Scientist: The target is a DUF2383 domain-containing protein from Planctomycetota, possibly just one domain of it: MAIVTVEDVLECAERFEQMLAAYYGELSEHAAREGVRMLTDYMSRHRVRILEALDKLSCEQVDRTRSVPLRYGPHVADHTCFEGVTLSPDSDAADVLDAAVNFDECLVRLYRQVLQQDVEEDVKELFESLLHAEQRDEIELKKIKAMDYF

The starting minibinder is: MTPEEIEELIRKIFAQFFYGNSLEKFEELLILAEKNYSKLTPGQRNYYEIMNRIFETFKKHHQ

This is the structural model for those sequences.
């Protein structure tokens, strides 16, 4: 039985962010619509910035916090986040934004699974911070799409 | 600008982003919003800032 630790979850999140940055970057290079090109370039660079912040946060954790074992291995759920996503160079901005919200929700679910376990305060504070950052990003994406929110 | 004209400007920024295909027109709309920033509501400012950040990031790295 493999033990999943806080460090393993952070590495999973980092890999997912790397995948997102690359995915958006590839879309931006081949997108047919100018709005999509701008949006996906922005999203790719934004994910790089999140990855840098996550790496710094991860490195600042003491070894005891990073080594905390978890009851469940939530990293498996991240592999399915790209299933059913069918964005292409011809996709419009609305489809891109819907996919981006789905990706944010995958990270939200990952962090919530850690927070739903009986974890010590330092672990709780770390993952609450990560969760709230993803939720703020999700709100921003929805604002881009929703004219009536103004 | 009047509140009604400003609301229409924000709608044009939205429409140009989602349905337009001219970076020049998008930029013109953003510049007009910037000139009238003090007249925008907090929600309109937030939307403008998001769209402008997307545009400026793109312009910086592709020009």
């Amino acid at each position: 039985m493999a033990i999943v630790t806080v460090e393993d979850v952070l590495e999973c999140a980092e890999r997912f962010e790397q995948m997102l940055a690359a995915y958006y970057g590839e879309l931006s290079e081949h997108a047919a619509r100018e709005g999509v090109r701008m949006l996906t370039d922005y999203m790719s660079r934004h994910r790089v910035r999140i990855l840098e912040a996550l790496d710094k946060l991860s490195c600042e954790q003491v070894d005891r916090t990073r080594s905390v074992p978890l009851r469940y291995g939530p990293h498996v759920a991240d592999h399915t986040c790209f299933e059913g996503v069918t964005l292409s160079p011809d996709s419009d901005a609305a489809d891109v934004l819907d996919a981006a919200v789905n990706f944010d929700e995958c990270l939200v679910r990952l962090y919530r699974q850690v927070l739903q376990q009986d974890v010590e305060e330092d672990v709780k504070e770390l993952f609450e911070s990560l969760l709230h950052a993803e939720q703020r990003d999700e709100i921003e994406l929805k604002k881009i799409k929703a004219m009536d929110y103004f | 600008m009047t509140p009604e004209e400003i609301e229409e400007l924000i709608r044009k920024i939205f429409a140009q982003f989602f349905y337009g295909n001219s970076l020049e027109k998008f930029e013109e709309l953003l510049i007009l919003a910037e000139k009238n920033y003090s007249k925008l509501t907090p929600g309109q400012r937030n939307y403008y800032e998001i769209m402008n950040r997307i545009f400026e990031t793109f312009k910086k790295h592709h020009q």

Colleague: Every structure and binding outcome here is computed rather than measured.

Scientist: Can you tell me whether F17T tends to improve or spoil binding?

Colleague: It tends to spoil it, the predictions say. Binder Phe17, in the first helix, lies against the target's Gly35, Met38 and Leu39, and with threonine the design has no reliable placement. Glycine leaves room on a helix surface that a broad ring can cover, and a short, polar side chain probably cannot.

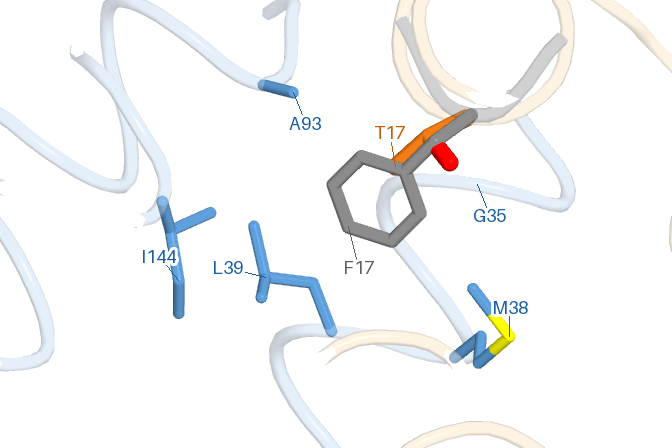
F17T near target Gly35, Met38 and Leu39, with the old side chain gray, the new one orange and target residues blue, as in the other close-ups. The close-ups each come from a single predicted structure, whose polar contacts are dashed; only those that persist from model to model count as bonds in the text.

Scientist: Does F18Y+R53Y impair binding?

Colleague: Yes, predicted binding is impaired, and the pose becomes uncertain. Binder Phe18 occupies a largely nonpolar site formed by target Ala93, Ala94, Leu97, Ile144 and Lys145. Binder Arg53, in the third helix, hydrogen-bonds to target Tyr42 and forms a salt bridge with Glu140. Burying a hydroxyl or losing that charge pair could each be costly.

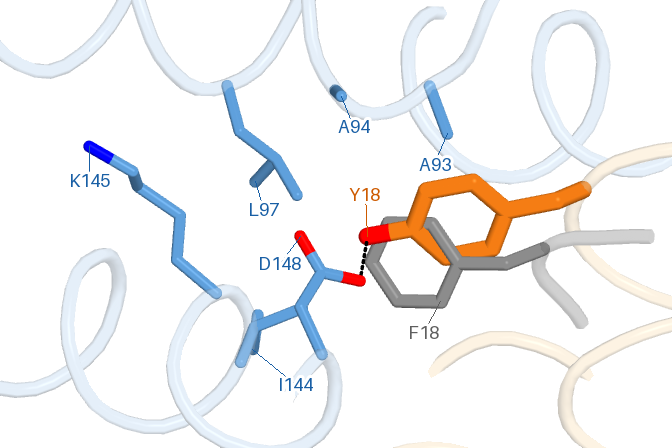
F18Y near target Ala93, Ala94, Leu97, Ile144 and Lys145.

Scientist: Would F18M alone make a stronger or a weaker candidate?

Colleague: Neither; it seems equivalent in the model, so the parent stays. Methionine keeps only target Ala93 and Ala94. Binder Phe17 also loses target Gly35, while binder Met51 picks up Ile144. A flexible hydrophobic side chain appears adequate here, perhaps because Met51 compensates.

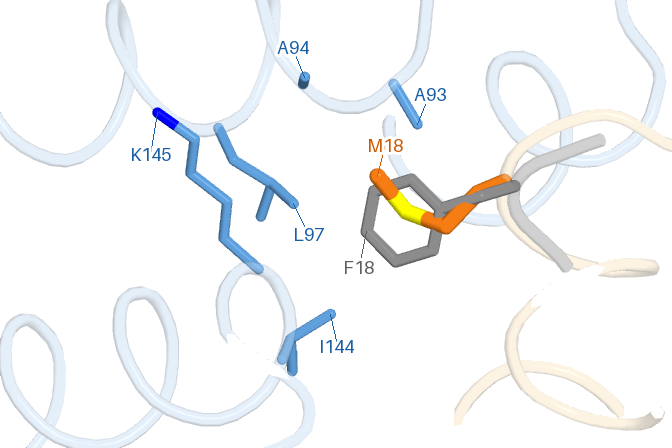
F18M among target Ala93, Ala94, Leu97, Ile144 and Lys145.

Scientist: Does I10M tend to help or hurt?

Colleague: It is predicted to help, and this design becomes the parent. Binder Ile10, in the first helix, only grazes target Met147. Methionine rests against Phe150 at the end of the target's C-terminal tail. Its longer, unbranched chain probably reaches that ring more easily, and sulfur pairs well with aromatics.

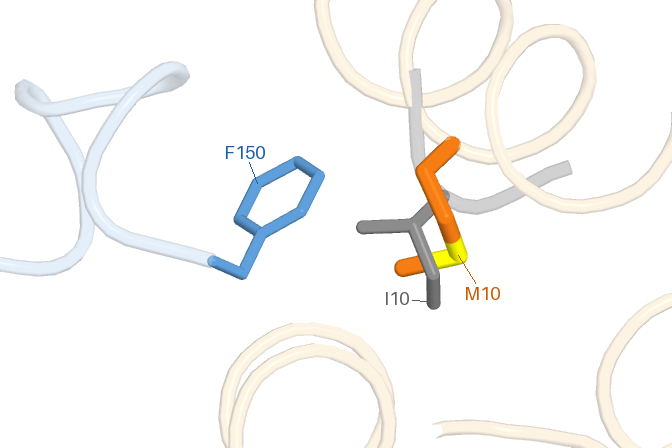
I10M beside target Phe150.

Scientist: Is binding impaired by T57V?

Colleague: Yes, severely, according to the prediction. Binder Thr57 sits in the third helix against target Tyr42, and the valine design cannot be placed with confidence. Valine has nearly the same shape, which suggests that the hydroxyl matters. However, Thr57 shows no hydrogen bond to the target, so the contacts leave this unexplained.

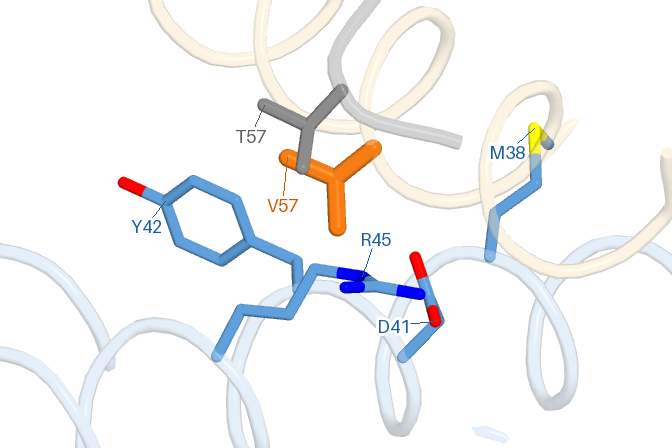
T57V laid onto the parent's pose, near target Met38, Asp41, Tyr42 and Arg45.

Scientist: Is the F58Q design a stronger or a weaker candidate?

Colleague: Much weaker, the model suggests, with no dependable binding arrangement. Binder Phe58 spreads across target Arg37, Met38 and Asp41. A ring can cover both the methionine and the carbon portions of its charged neighbours, whereas polar glutamine presumably offers too little nonpolar surface.

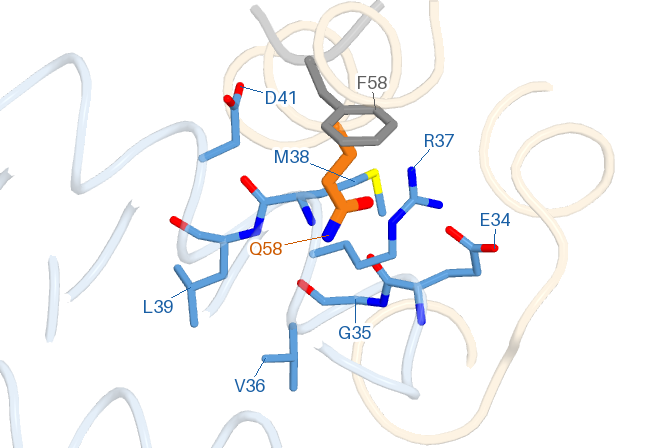
F58Q laid onto the parent's pose, near target Arg37, Met38 and Asp41.

Scientist: Can you say whether H62N improves or spoils binding?

Colleague: It is expected to spoil it. Binder His62, near the end of the third helix, leans on target Asp41, but asparagine makes no lasting contact. Binder Phe55 also loses target Met38. The smaller side chain may leave this end of the helix less well seated.

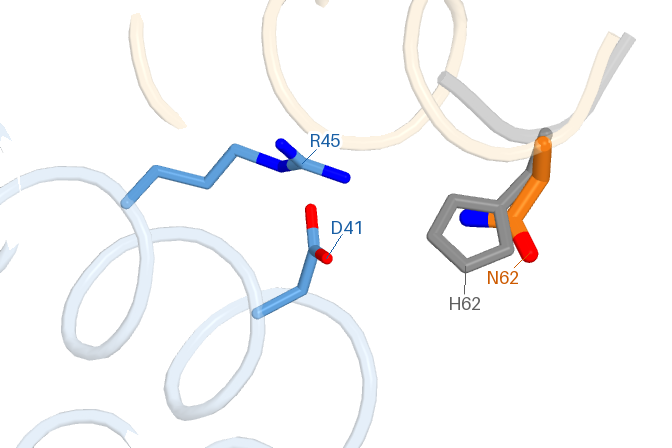
H62N near target Asp41 and Arg45.

Scientist: Does F18Y+T57M impair binding?

Colleague: Yes, predicted binding falls sharply, and no trustworthy pose emerges. One swap adds a hydroxyl at the nonpolar site around target Ala93, Ala94 and Leu97. The other puts a longer side chain beside target Tyr42. Both positions have now featured in other unfavorable designs, but neither swap appears alone, so the blame cannot be divided.

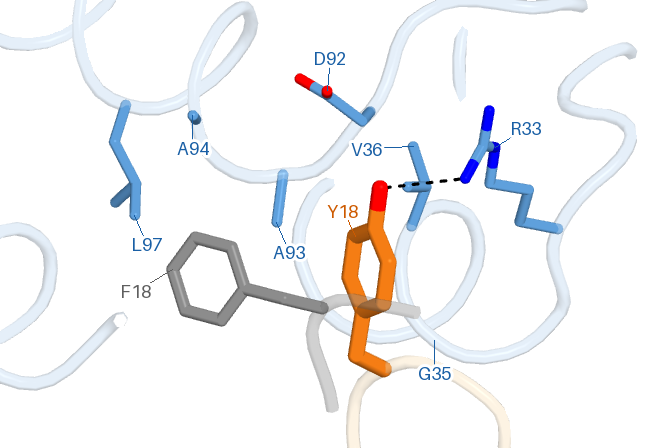
F18Y near target Gly35, Ala93, Ala94 and Leu97.

Scientist: Would R53L give a stronger or a weaker candidate?

Colleague: Weaker, by the computation, and its position on the target is unclear. Leucine could in principle still touch target Tyr42, but it can supply neither arginine's hydrogen bond to that residue nor its salt bridge with Glu140. Those polar links seem to be worth more than extra hydrophobicity.

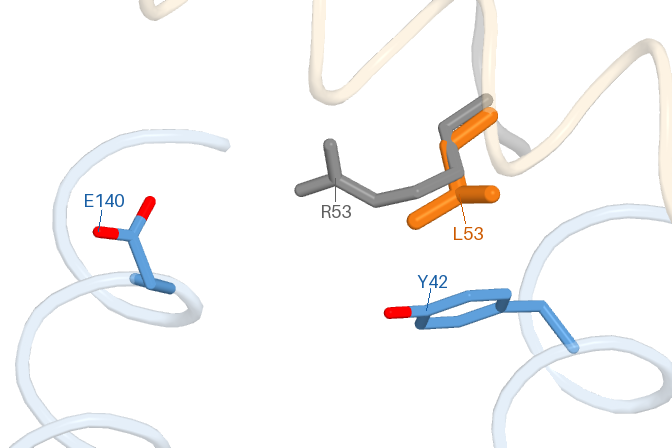
R53L beside target Tyr42 and Glu140.

Scientist: Does H61R tend to improve or spoil things?

Colleague: It spoils predicted binding badly. Binder His61, in the third helix, lies against target Arg45 and hydrogen-bonds to it. The arginine design finds no convincing fit. A mostly neutral histidine can accept a hydrogen bond from Arg45, while a second arginine cannot and probably repels it.

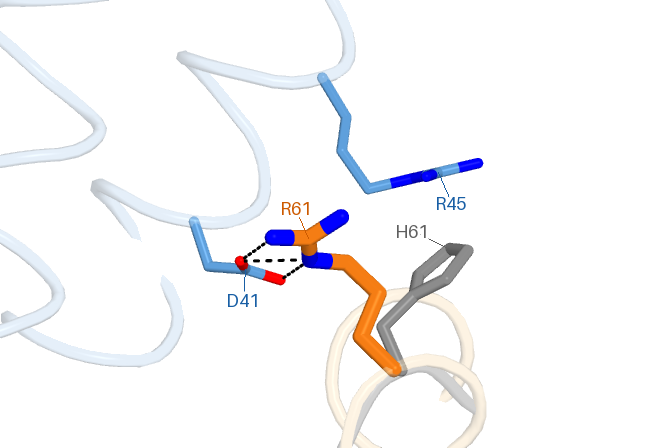
H61R near target Asp41 and Arg45.

Scientist: Does I50W impair binding?

Colleague: Yes, modelled binding is impaired. Binder Ile50 fits against target Glu140, Lys143 and Ile144, and tryptophan trades Lys143 for Leu39. Binder Met10, Gln44 and Tyr47 all gain target Tyr149. But Met10 loses Phe150, Phe18 loses Ile144, and binder Asn21 loses its hydrogen bond to the target's Glu34 backbone. The bulky ring seems to shift the interface at a cost that the new contacts don't repay.

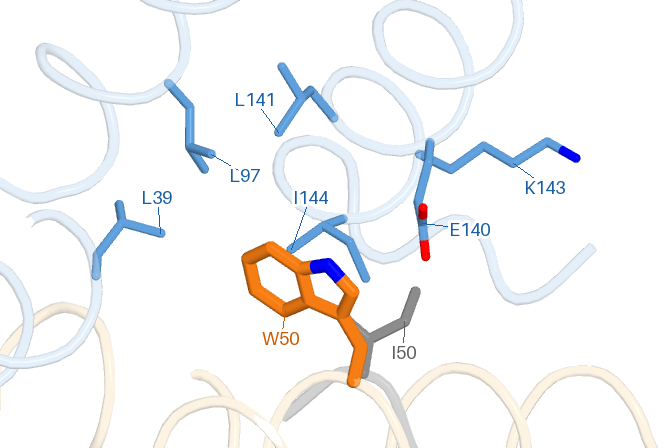
I50W among target Leu39, Glu140, Lys143 and Ile144.

Scientist: Would P3K+F14K be a stronger or a weaker candidate?

Colleague: Much stronger in the predictions, and it becomes the parent. Both swaps are in the first helix. Binder Phe14 rests on target Met147, whereas Lys14 hydrogen-bonds to the backbone of target Lys145. That is where a target helix ends, and exposed carbonyls at such an end suit a positive amine. Position 3 makes no consistent target contact with either residue, and binder His62 loses target Asp41. The new bond is a plausible cause, though the two swaps cannot be separated.

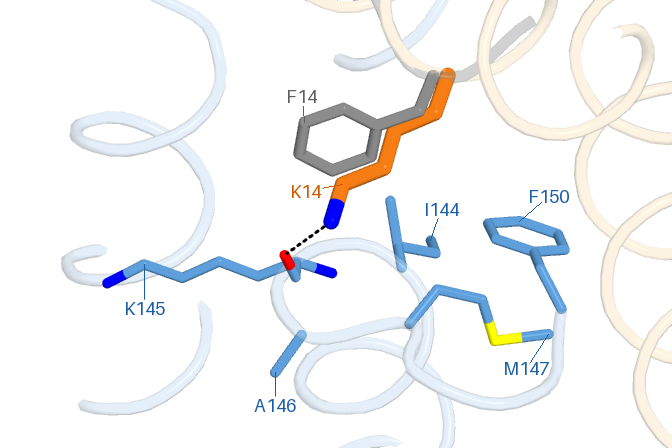
F14K near target Lys145, Ala146, Met147 and Phe150.

Scientist: Can you tell me whether H61L helps or hurts?

Colleague: It tends to hurt computed binding. Leucine still touches target Arg45 but gives up the hydrogen bond. Together with the larger drop for arginine, this suggests that the position prefers a neutral ring with some polarity.

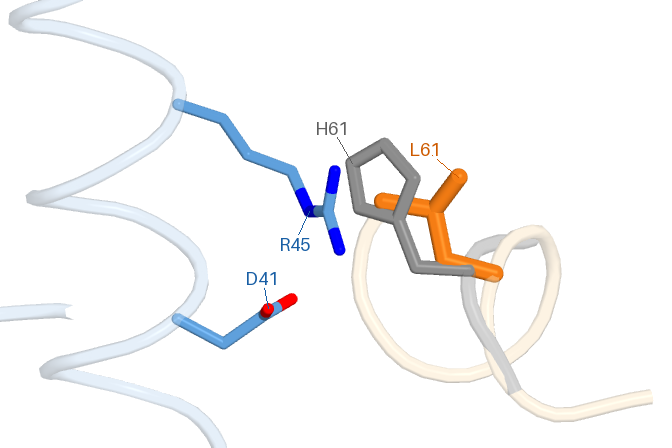
H61L near target Asp41 and Arg45.

Scientist: Is binding impaired by F17R?

Colleague: Yes, the predicted loss is large, and the complex is no longer well defined. Arginine has the length that threonine lacks, but it brings a charge to the nonpolar patch of target Gly35, Met38 and Leu39. Size alone apparently cannot replace the phenyl ring.

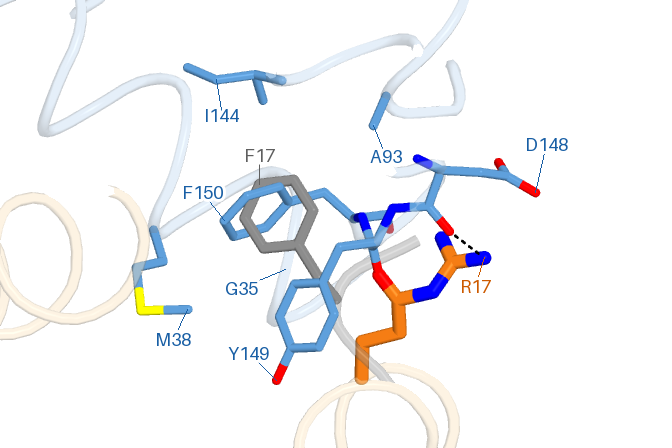
F17R near target Gly35, Met38, Ala93 and Ile144.

Scientist: Does F26Y make a stronger or a weaker candidate?

Colleague: Neither; the two are modelled as about equal, and the parent is kept. Binder position 26, in the second helix, meets target Met38 with either ring. Binder Met51 gains target Ile144 and His62 regains Asp41, without evident benefit. There seems to be room for the hydroxyl, but little use for it.

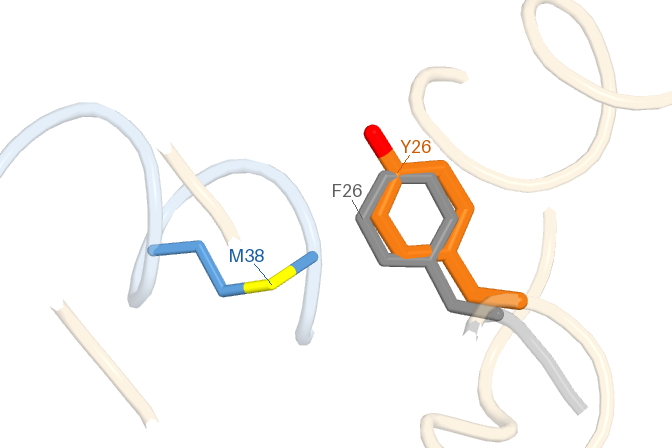
F26Y beside target Met38.

Scientist: Does Y47R+I50F tend to improve or spoil binding?

Colleague: It is predicted to spoil it greatly. Binder Tyr47, in the third helix, hydrogen-bonds to the target's Ile144 backbone and contacts Ile144, Met147 and Phe150. Arginine keeps only Met147, and Phe50 keeps only Ile144 of the isoleucine's partners. Binder Lys14 loses its backbone bond, and Phe17 leaves target Gly35 and Met38. Binder Lys14, Phe18 and Tyr19 engage target Asp148 instead, which apparently falls well short of compensating. Either swap could drive this rearrangement.

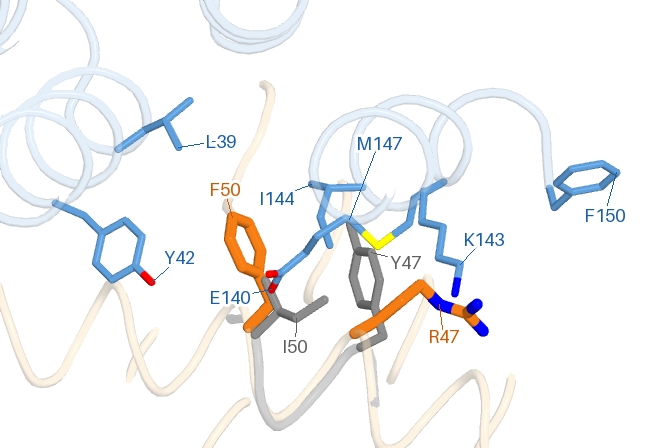
Y47R+I50F near target Glu140, Lys143, Ile144, Met147 and Phe150.

Scientist: Does E7R impair binding?

Colleague: No, it improves predicted binding, and this design is the new parent. Binder Glu7, in the first helix, has no stable target partner, while arginine reaches target Phe150. Binder Tyr47 also gains target Tyr149, and His62 recovers Asp41. Arginine's flat, positive group is well suited to an aromatic ring and may help hold the tail in place.

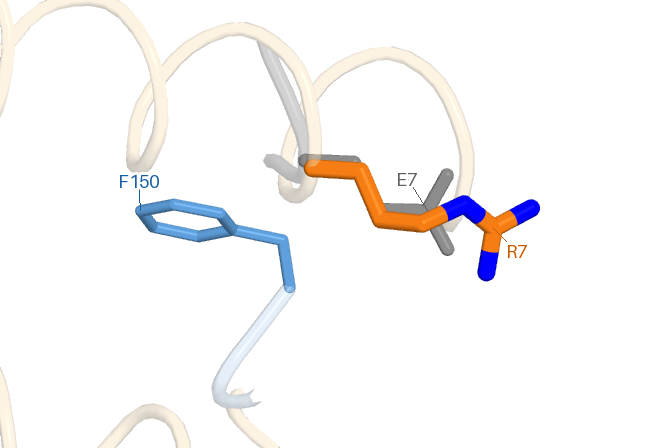
E7R beside target Phe150.

Scientist: Would F17N+T41W be a stronger or a weaker candidate?

Colleague: Far weaker, the model indicates, with no credible docking. Binder Thr41 lies in a loop without any persistent target contact, while asparagine removes the ring covering target Gly35, Met38 and Leu39. The other swaps at position 17 make F17N the likelier cause, although the tryptophan may contribute.

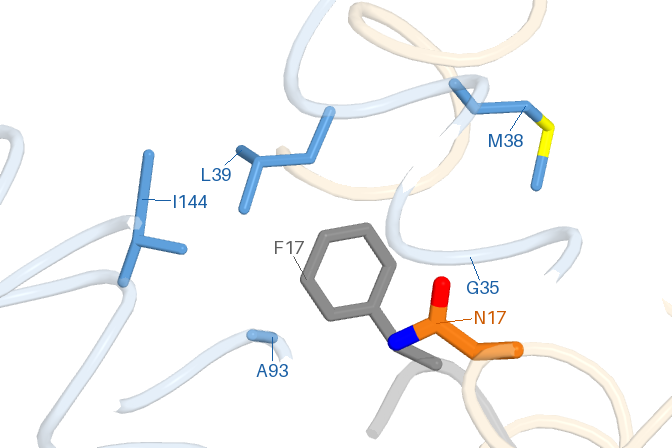
F17N near target Gly35, Met38 and Leu39.

Scientist: Which design comes out best overall?

Colleague: The one carrying P3K+E7R+I10M+F14K, which has a confidently modelled interface and is predicted to bind far better than the start: MTKEEIRELMRKIKAQFFYGNSLEKFEELLILAEKNYSKLTPGQRNYYEIMNRIFETFKKHHQ

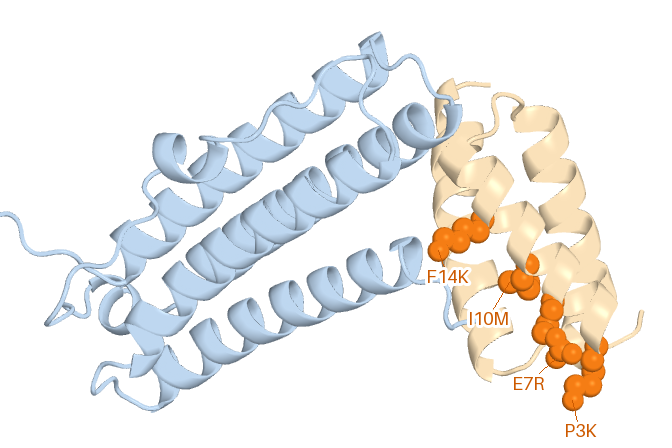
The final complex, with the target pale blue, the binder pale orange and side chains that differ from the start as orange spheres.

Scientist: What does this target want from a binder?

Colleague: The predictions favor a hydrophobic core over target Gly35, Met38 and Leu39. Binder Phe17 and Phe58 anchor it, and Leu23, Ile54 and Phe55 also touch Met38, though they go untested. Position 26 accepts phenylalanine or tyrosine. Position 18 takes phenylalanine or methionine against target Ala93 and Ala94, while tyrosine there appears only in unfavorable pairs.

Along the binder's third helix, the favored residues are Tyr47 for the target's Ile144 backbone, a compact Ile50, and Arg53 for target Tyr42 and Glu140. Thr57 suits target Tyr42, and histidines at 61 and 62 suit Arg45 and Asp41.

The predicted gains all come from the first helix, which faces the target's tail. Binder Arg7, Met10, Arg11 and Lys14 gather around target Phe150, and Lys14 hydrogen-bonds to the backbone of Lys145 and Ala146. Long side chains that are positive or hydrophobic seem to suit that region.

The predictions argue against polar or charged residues at 17, glutamine at 58, bulky rings at 50 and asparagine at 62. They also disfavor replacing Arg53, Thr57 or His61 with purely nonpolar side chains, or placing a positive charge opposite target Arg45.